# Designing a minibinder against a Bacillota GNAT family protein

Target, a GNAT family protein from Bacillota: MEIKGDRLVLKKLKREDLEFIYEMKKNPLVYYYEADEEPSKEKICKKHNSNLSRMEEYPEEYLIFLIQANQEDTPIGQVFIQLNWEEMREWEIGYEVHPDYWGKGYATEAVMMLVKYTFEELNAHKIVGFCNANNEKSAKLMERIGMNRDGLLREGRLWHKEWCDEYVYSILEKEYFNKKKSILKED

Starting binder, 63 residues: LNMDIDDVFELRRIIELFQYQLDWVEKNFSPDSPEAQDIKRRREASFMRKLKSFLLVVQDDDQ

In silico complex, binder last:
């Protein structure tokens, strides 16, 4: 299964993608807001394998994709969607993009592609996203795709030995489908 | 267990989500109703799947 967009394709993550995932996740710009220290290759490998096993065993609850540039088959990042609450039809989205591809709208495009799939094919009611409140790029991305900041979890984690806040963002199915209708009506 | 600070916060989120879901069941359904018990079983199974996936990452390799 593939999700195709204008410049990108989302392909289900595979075990052989580990080399790219490792090179991306060990980059300090990537892990800065998520970890105090560079994660070990062993830890990254375990996480990669755990994510793949979860998708294989429970594909109706968890999907993780490699983000590739359409024309060059170049890996640029990964994006996932997970079912947090079946009865509420609430899903959580997350993403990472290699720093060499920042500033080009790729993260926004990839996240929007998966948001669309999640509402239109998975019957989601709500999609949530979380970020370290100091991560301005992530917060701005979530706002750019139409999410609302539901709240701030005051001092919700330790980060580099200081208490820091965590933002919670969401988008509802009605908000998604109303925006889709508005775009179609503008012409 | 080989847990860093990020793992601690991931585990907390897994537990907190499950707790909120159980609180929701208690608020919205009669105690011991078949509906409440069914939802609780499904939430417990979902929690255990998330916990299993988390433990695969943080377990010691000395097996």
């Amino acid at each position: 299964m593939e999700i195709k967009g204008d410049r990108l394709v989302l392909k289900k993550l595979k075990r052989e993608d580990l080399e790219f995932i490792y090179e991306m996740k060990k980059n300090p710009l990537v892990y800065y807001y998520e970890a105090d220290e560079e994660p070990s290759k062993e830890k990254i490998c375990k996480k990669h394998n755990s994510n793949l096993s979860r998708m294989e065993e429970y594909p109706e609850e968890y999907l993780i994709f490699l983000i590739q540039a359409n024309q060059e088959d170049t890996p640029i990042g990964q994006v996932f969607i997970q079912l947090n609450w079946e009865e509420m039809r609430e899903w959580e989205i997350g993403y990472e993009v290699h720093p060499d591809y920042w500033g080009k709208g790729y993260a926004t495009e990839a996240v929007m592609m998966l948001v669309k799939y999640t509402f239109e094919e998975l019957n989601a009611h709500k999609i949530v996203g979380f970020c370290n409140a100091n991560n301005e790029k992530s917060a701005k991305l979530m706002e750019r795709i139409g999410m609302n900041r539901d709240g701030l979890l005051r001092e919700g984690r330790l980060w580099h030995k200081e208490w820091c806040d965590e933002y919670v963002y969401s988008i509802l199915e009605k908000e998604y489908f109303n925006k889709k209708k508005s775009i179609l009506k503008e012409d | 267990l080989n847990m860093d600070i990020d793992d601690v916060f991931e585990l907390r989120r897994i537990i907190e989500l499950f707790q909120y879901q159980l609180d929701w069941v208690e608020k919205n359904f009669s105690p011991d109703s078949p509906e409440a018990q069914d939802i609780k079983r499904r939430r417990e199974a979902s929690f255990m799947r998330k916990l299993k996936s988390f433990l695969l990452v943080v377990q010691d390799d000395d097996q």

The binder lays two helices across a site that includes the target's lysine-rich helix around K43 and K47, a strand through N84 and W85, the acidic pair E86 and E87, and R157 and L158. All structures and binding outcomes here are computed, and none has been measured.

Each round changes the baseline, the best binder so far.

## Along the two helices

Round 1. Is the I15V/Y20R/S53A version predicted to be a better binder than the starting design?

Result: Yes, it is predicted to bind better, and it becomes the baseline. In helix 1, R20 rests against target W85, which tyrosine only grazed, while position 15 makes no steady contact either way. In helix 2, A53 gives up serine's side-chain hydrogen bond to target S50, keeps the backbone one and gains contact with target R54. Closer packing may help, but no single change can be credited.

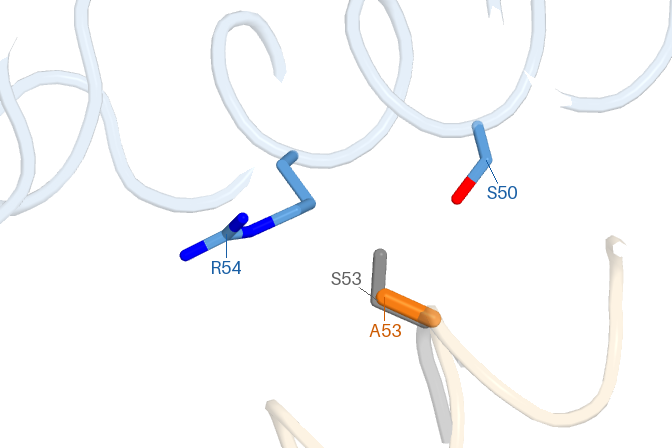
S53A beside target S50 and R54, with the old side chain gray, the new one orange and target residues blue. Only one of the repeated predictions is pictured each time, with dashes for its possible hydrogen bonds; the discussion ignores those that don't recur across predictions.

Round 2. True or false: Q21Y/V57Y/D61E is predicted to bind less tightly than the baseline.

Result: True, far less tightly, though no reliable pose emerges. In the baseline, Q21 hydrogen-bonds to the backbone of target N84, V57 lies against target K43 and K47, and D61 pairs with target K46. Two bulky rings may be hard to fit, but the new contacts are unknown.

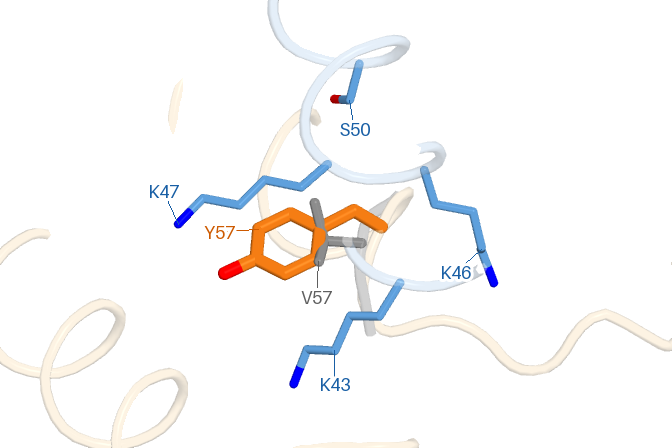
V57Y near target K43, K46, K47 and S50.

Round 3. Is D7E/R12M/L17I likely to reinforce the interaction?

Result: No, it likely undermines it badly, and the pose is uncertain. These helix 1 positions previously supplied a salt bridge to target K43, a hydrogen bond to the backbone of target G156 and packing against target N84. Methionine cannot donate arginine's hydrogen bond, but any of the changes could be responsible.

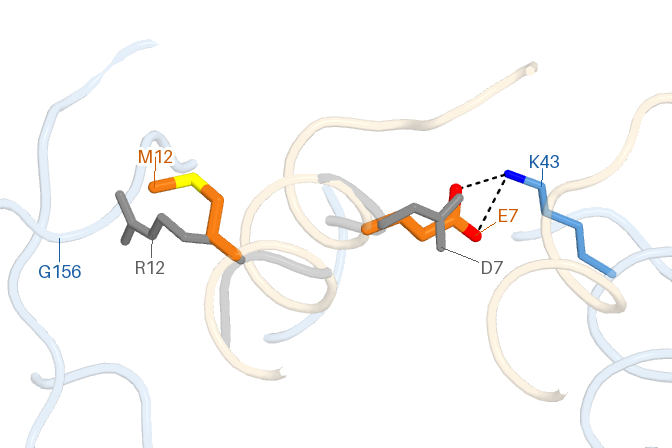
D7E and R12M near target K43 and G156.

## The target's N84 strand and its flanks

Round 4. Which is predicted to bind more tightly, Q21H or the baseline?

Result: The baseline, by a wide margin. Histidine keeps both the hydrogen bond to target N84's backbone and the contact with W85, so local contacts do not explain the drop. Elsewhere, binder F9 leaves target L158 and binder I39 leaves target E87, hinting that the ring shifts the fit.

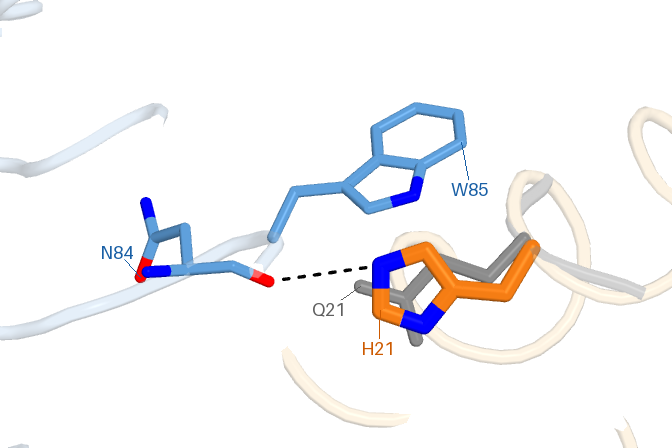
Q21H beside target N84 and W85.

Round 5. What happens to predicted affinity with F9Y/R49Y/L56M?

Result: It falls sharply. Y9 gains a hydrogen bond to target E166 but loses L158. Y49 keeps contact with target Y58 and adds R54, but forfeits arginine's salt bridge to E61. Position 56 stays peripheral, and binder A53 loses its contacts. The new interactions apparently fail to offset these losses.

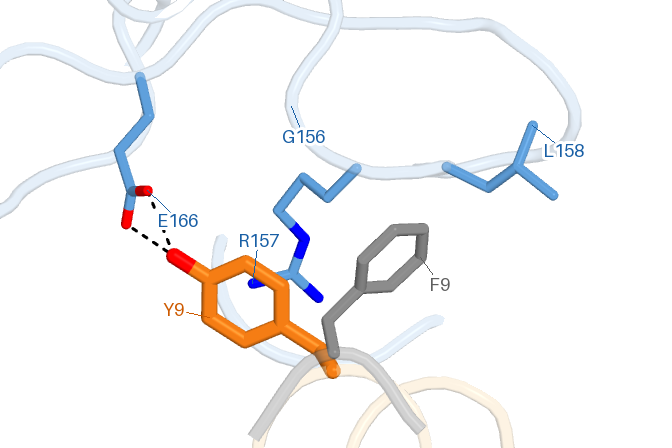
F9Y among target G156, R157, L158 and E166.

Round 6. Up, down or flat: how does S46Q affect predicted binding?

Result: Flat, so serine stays. It makes no steady contact from helix 2, whereas the longer glutamine hydrogen-bonds to the backbone of target L83. The cost of immobilizing a flexible side chain and stripping away its water may cancel the gain.

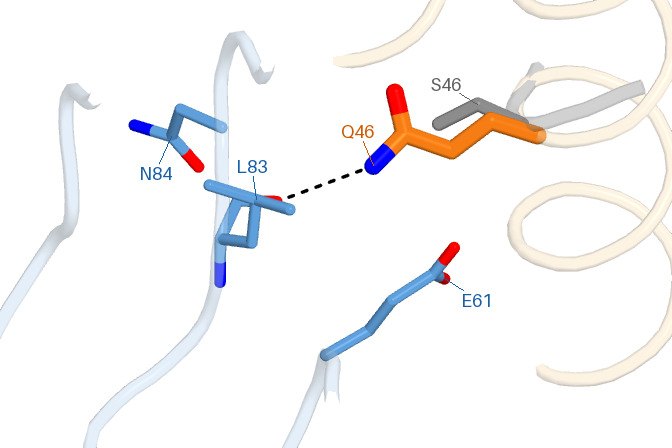
S46Q near target E61, L83 and N84.

Round 7. Is D4M/L17A/R49G expected to be a better binder than the baseline?

Result: No, it is expected to be far poorer, and the model cannot place it confidently. The changes remove the charges that paired with target K43 and E61 and shorten the leucine lying against target N84. Glycine may also loosen helix 2. These effects cannot be separated.

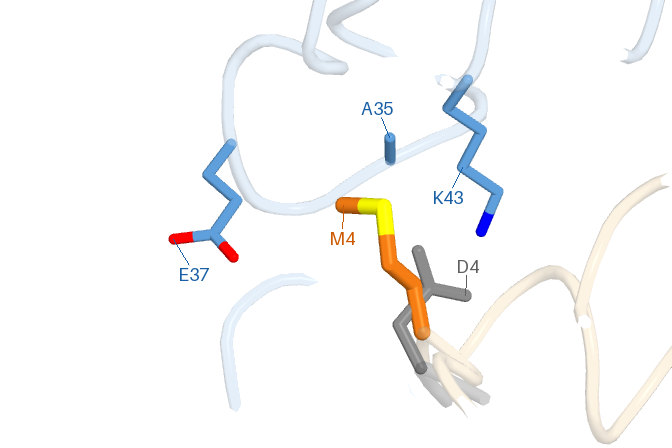
D4M near target A35, E37 and K43.

Round 8. True or false: Q21N is predicted to bind less tightly than the baseline.

Result: True, much less tightly. Asparagine has the same amide on a shorter arm. It still touches target W85 and now hydrogen-bonds to it, but loses the bond to N84's backbone. Since histidine keeps that bond and also fares badly, glutamine's particular reach and shape probably matter together.

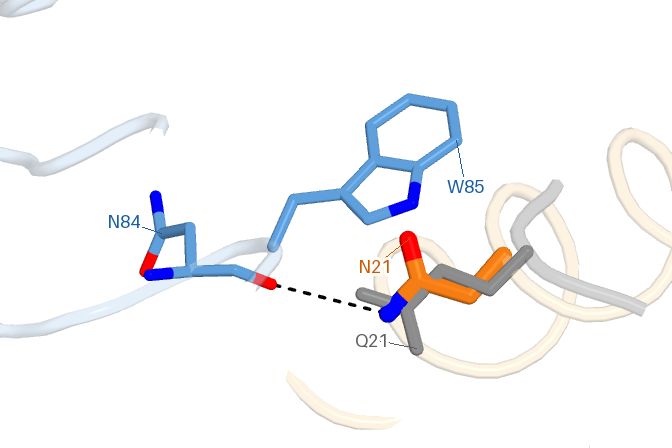
Q21N beside target N84 and W85.

## The target's acidic patches

Round 9. Is R42Q likely to reinforce the interaction?

Result: No, it likely weakens it. From helix 2, arginine forms salt bridges with target E86 and E87. Neutral glutamine only brushes E86, and binder I39 loses contact with E87. This acidic pair appears to want a positive partner.

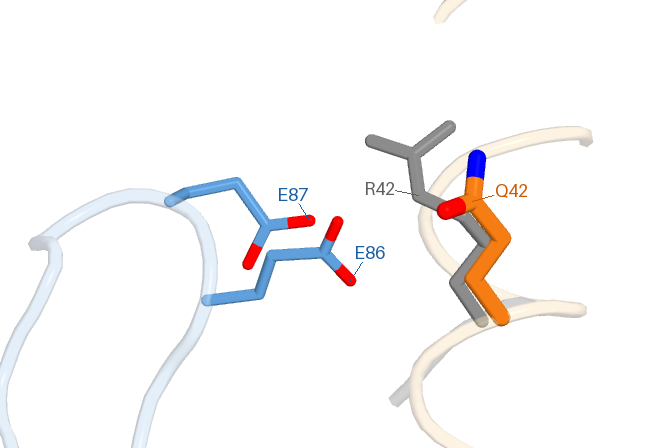
R42Q facing target E86 and E87.

Round 10. Which is predicted to bind more tightly, W24L or the baseline?

Result: The baseline, by far. Tryptophan on helix 1 spans target W85, E87 and M88, while leucine reaches only W85. Binder R42 also loses its bridge to target E86, and A53 its contact with target R54. The broad ring probably both covers this surface and steadies the pose.

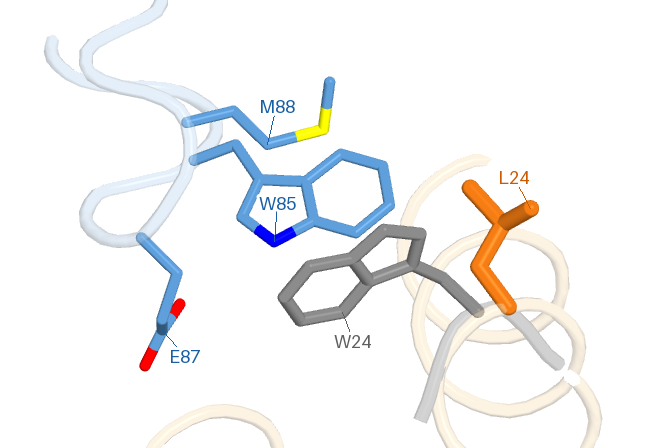
W24L against target W85, E87 and M88.

Round 11. What happens to predicted affinity with R13F?

Result: It falls. Phenylalanine on helix 1 keeps contact with target F130 and adds N84, but cannot form arginine's salt bridge to E92. Arginine probably suits this mixed patch because it offers a hydrocarbon stem and a charged tip.

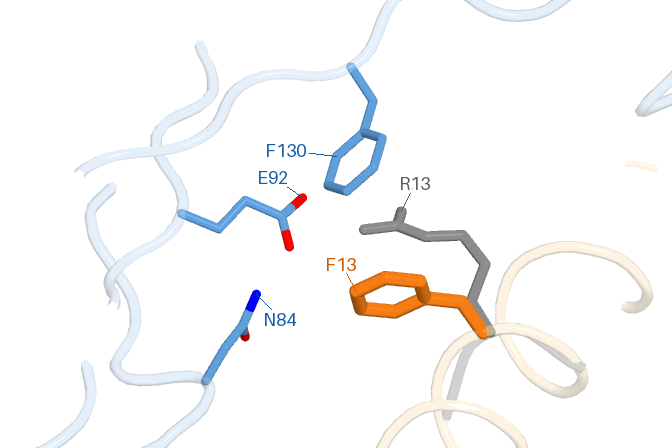
R13F among target N84, E92 and F130.

Round 12. Up, down or flat: how does D4Y/R43H/A53L affect predicted binding?

Result: Down, steeply. Y4 rests on target K43 without aspartate's salt bridge. H43 trades bridges to target E86 and E87 for a hydrogen bond to E87. L53 still contacts target R54 but loses the backbone bond to S50, and binder Q21 loses its bond to target N84. Lost charge pairing and crowding could both contribute.

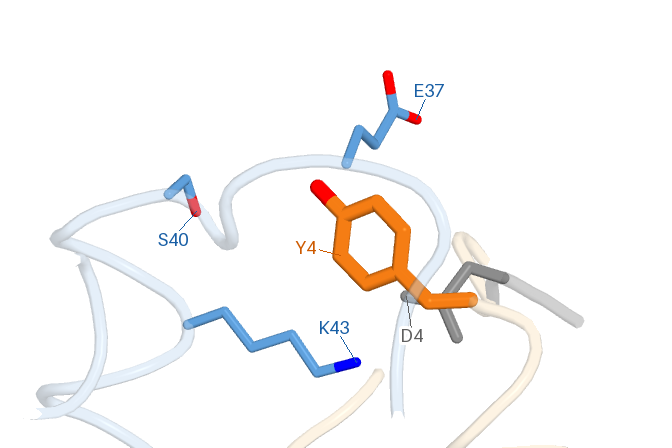
D4Y near target E37, S40 and K43.

## Between target R54 and N84

Round 13. Is K50R predicted to be a better binder than the baseline?

Result: Yes, it is predicted to bind better, and it becomes the baseline. Lysine on helix 2 only skims target L83 and N84, whereas arginine hydrogen-bonds to N84. Its longer reach and broad hydrogen-bonding tip seem to outweigh the nearby positive charge of target R54.

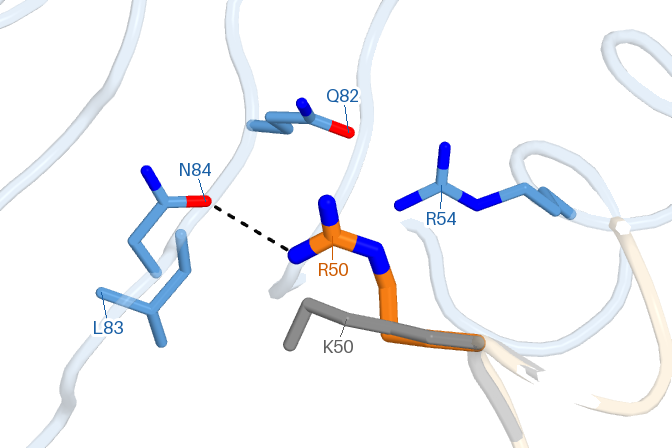
K50R among target R54, Q82, L83 and N84.

Round 14. True or false: R50Q is predicted to bind less tightly than the baseline.

Result: True, predicted binding weakens. Glutamine removes the like-charge pairing with target R54 but loses the hydrogen bond to N84, probably because it is too short. Binder A53 also loses contact with R54.

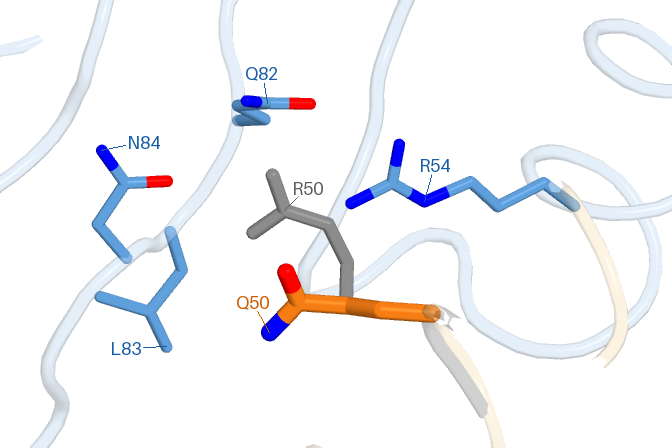
R50Q near target R54 and N84.

Round 15. Is D4N/R50K/A53N likely to reinforce the interaction?

Result: No, it likely weakens it greatly. N4 lacks the charge to pair with target K43, K50 gives up the bond to target N84, and N53 retains only glancing contact with target S50 and R54. Round 13 suggests that returning to lysine accounts for part of the loss; the other two changes cannot be told apart.

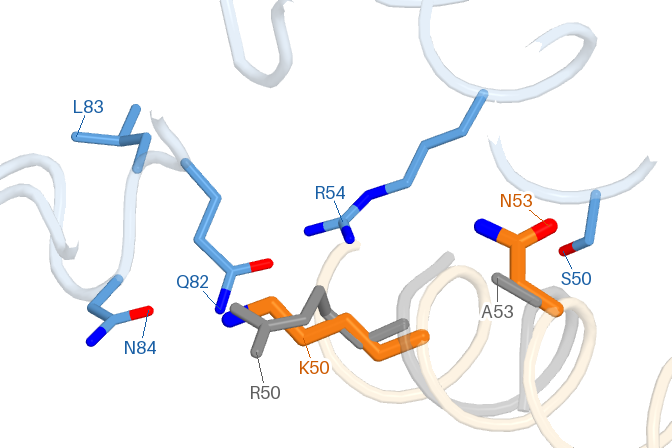
R50K and A53N near target S50, R54 and N84.

Round 16. Which is predicted to bind more tightly, R50I or the baseline?

Result: The baseline. Isoleucine's short, nonpolar side chain cannot hydrogen-bond to target N84 and hardly meets R54. As with glutamine, removing the like charge seems not to repay the lost bond.

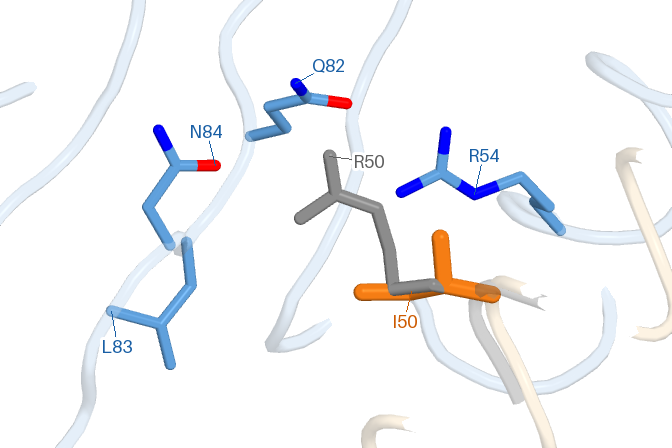
R50I near target R54 and N84.

## Target E86 and E87

Round 17. What happens to predicted affinity with R42Y?

Result: It falls sharply. Tyrosine loses both salt bridges and makes no steady contact, and binder I39 again leaves target E87. A new bridge from binder R20 to target E90 does not compensate. Both replacements at position 42 point to a need for positive charge, though the contacts do not show why tyrosine costs more.

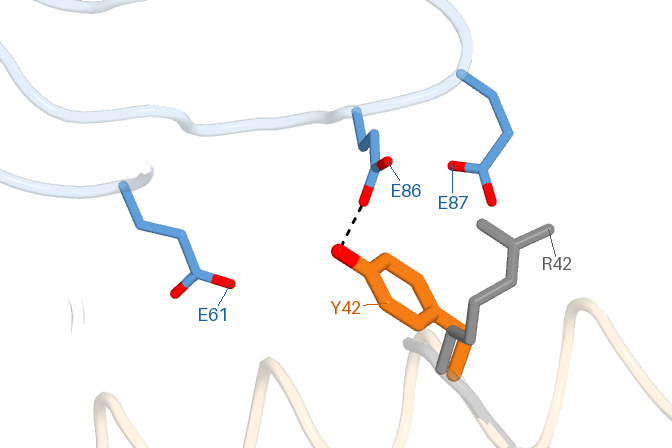
R42Y near target E61, E86 and E87.

## What this target wants

The best design carries I15V/Y20R/S53A/K50R and is predicted to bind far better than the starting binder.

Its sequence: LNMDIDDVFELRRIVELFQRQLDWVEKNFSPDSPEAQDIKRRREASFMRRLKAFLLVVQDDDQ

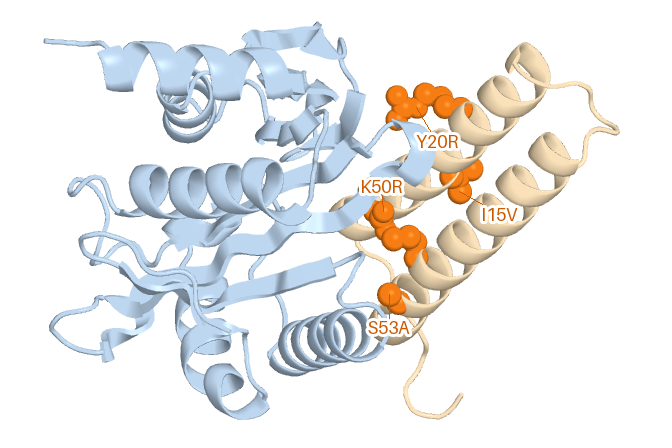
The whole final complex, with the target pale blue, the binder pale orange and side chains that differ from the start as orange spheres.

The predictions favor a binder that grips the target's N84 to M88 stretch with glutamine at 21, a broad tryptophan at 24 and a hydrogen-bonding arginine at 50. They also favor arginines at 42, facing target E86 and E87, and at 13, facing target E92 and F130. Single changes support each of these choices.

Less certainly, since they were changed only in groups, the predictions favor aspartates at 4 and 7 for target K43, arginines at 43 and 49 for the target's glutamates, arginine at 20 against target W85, and a small alanine at 53. Position 46 tolerates serine or glutamine.

The predictions argue against neutralizing salt bridges, shrinking W24 or replacing Q21, even with a similar polar residue. An added hydrogen bond does not guarantee a predicted gain, and a nearby like charge can be acceptable when the side chain bonds to something else.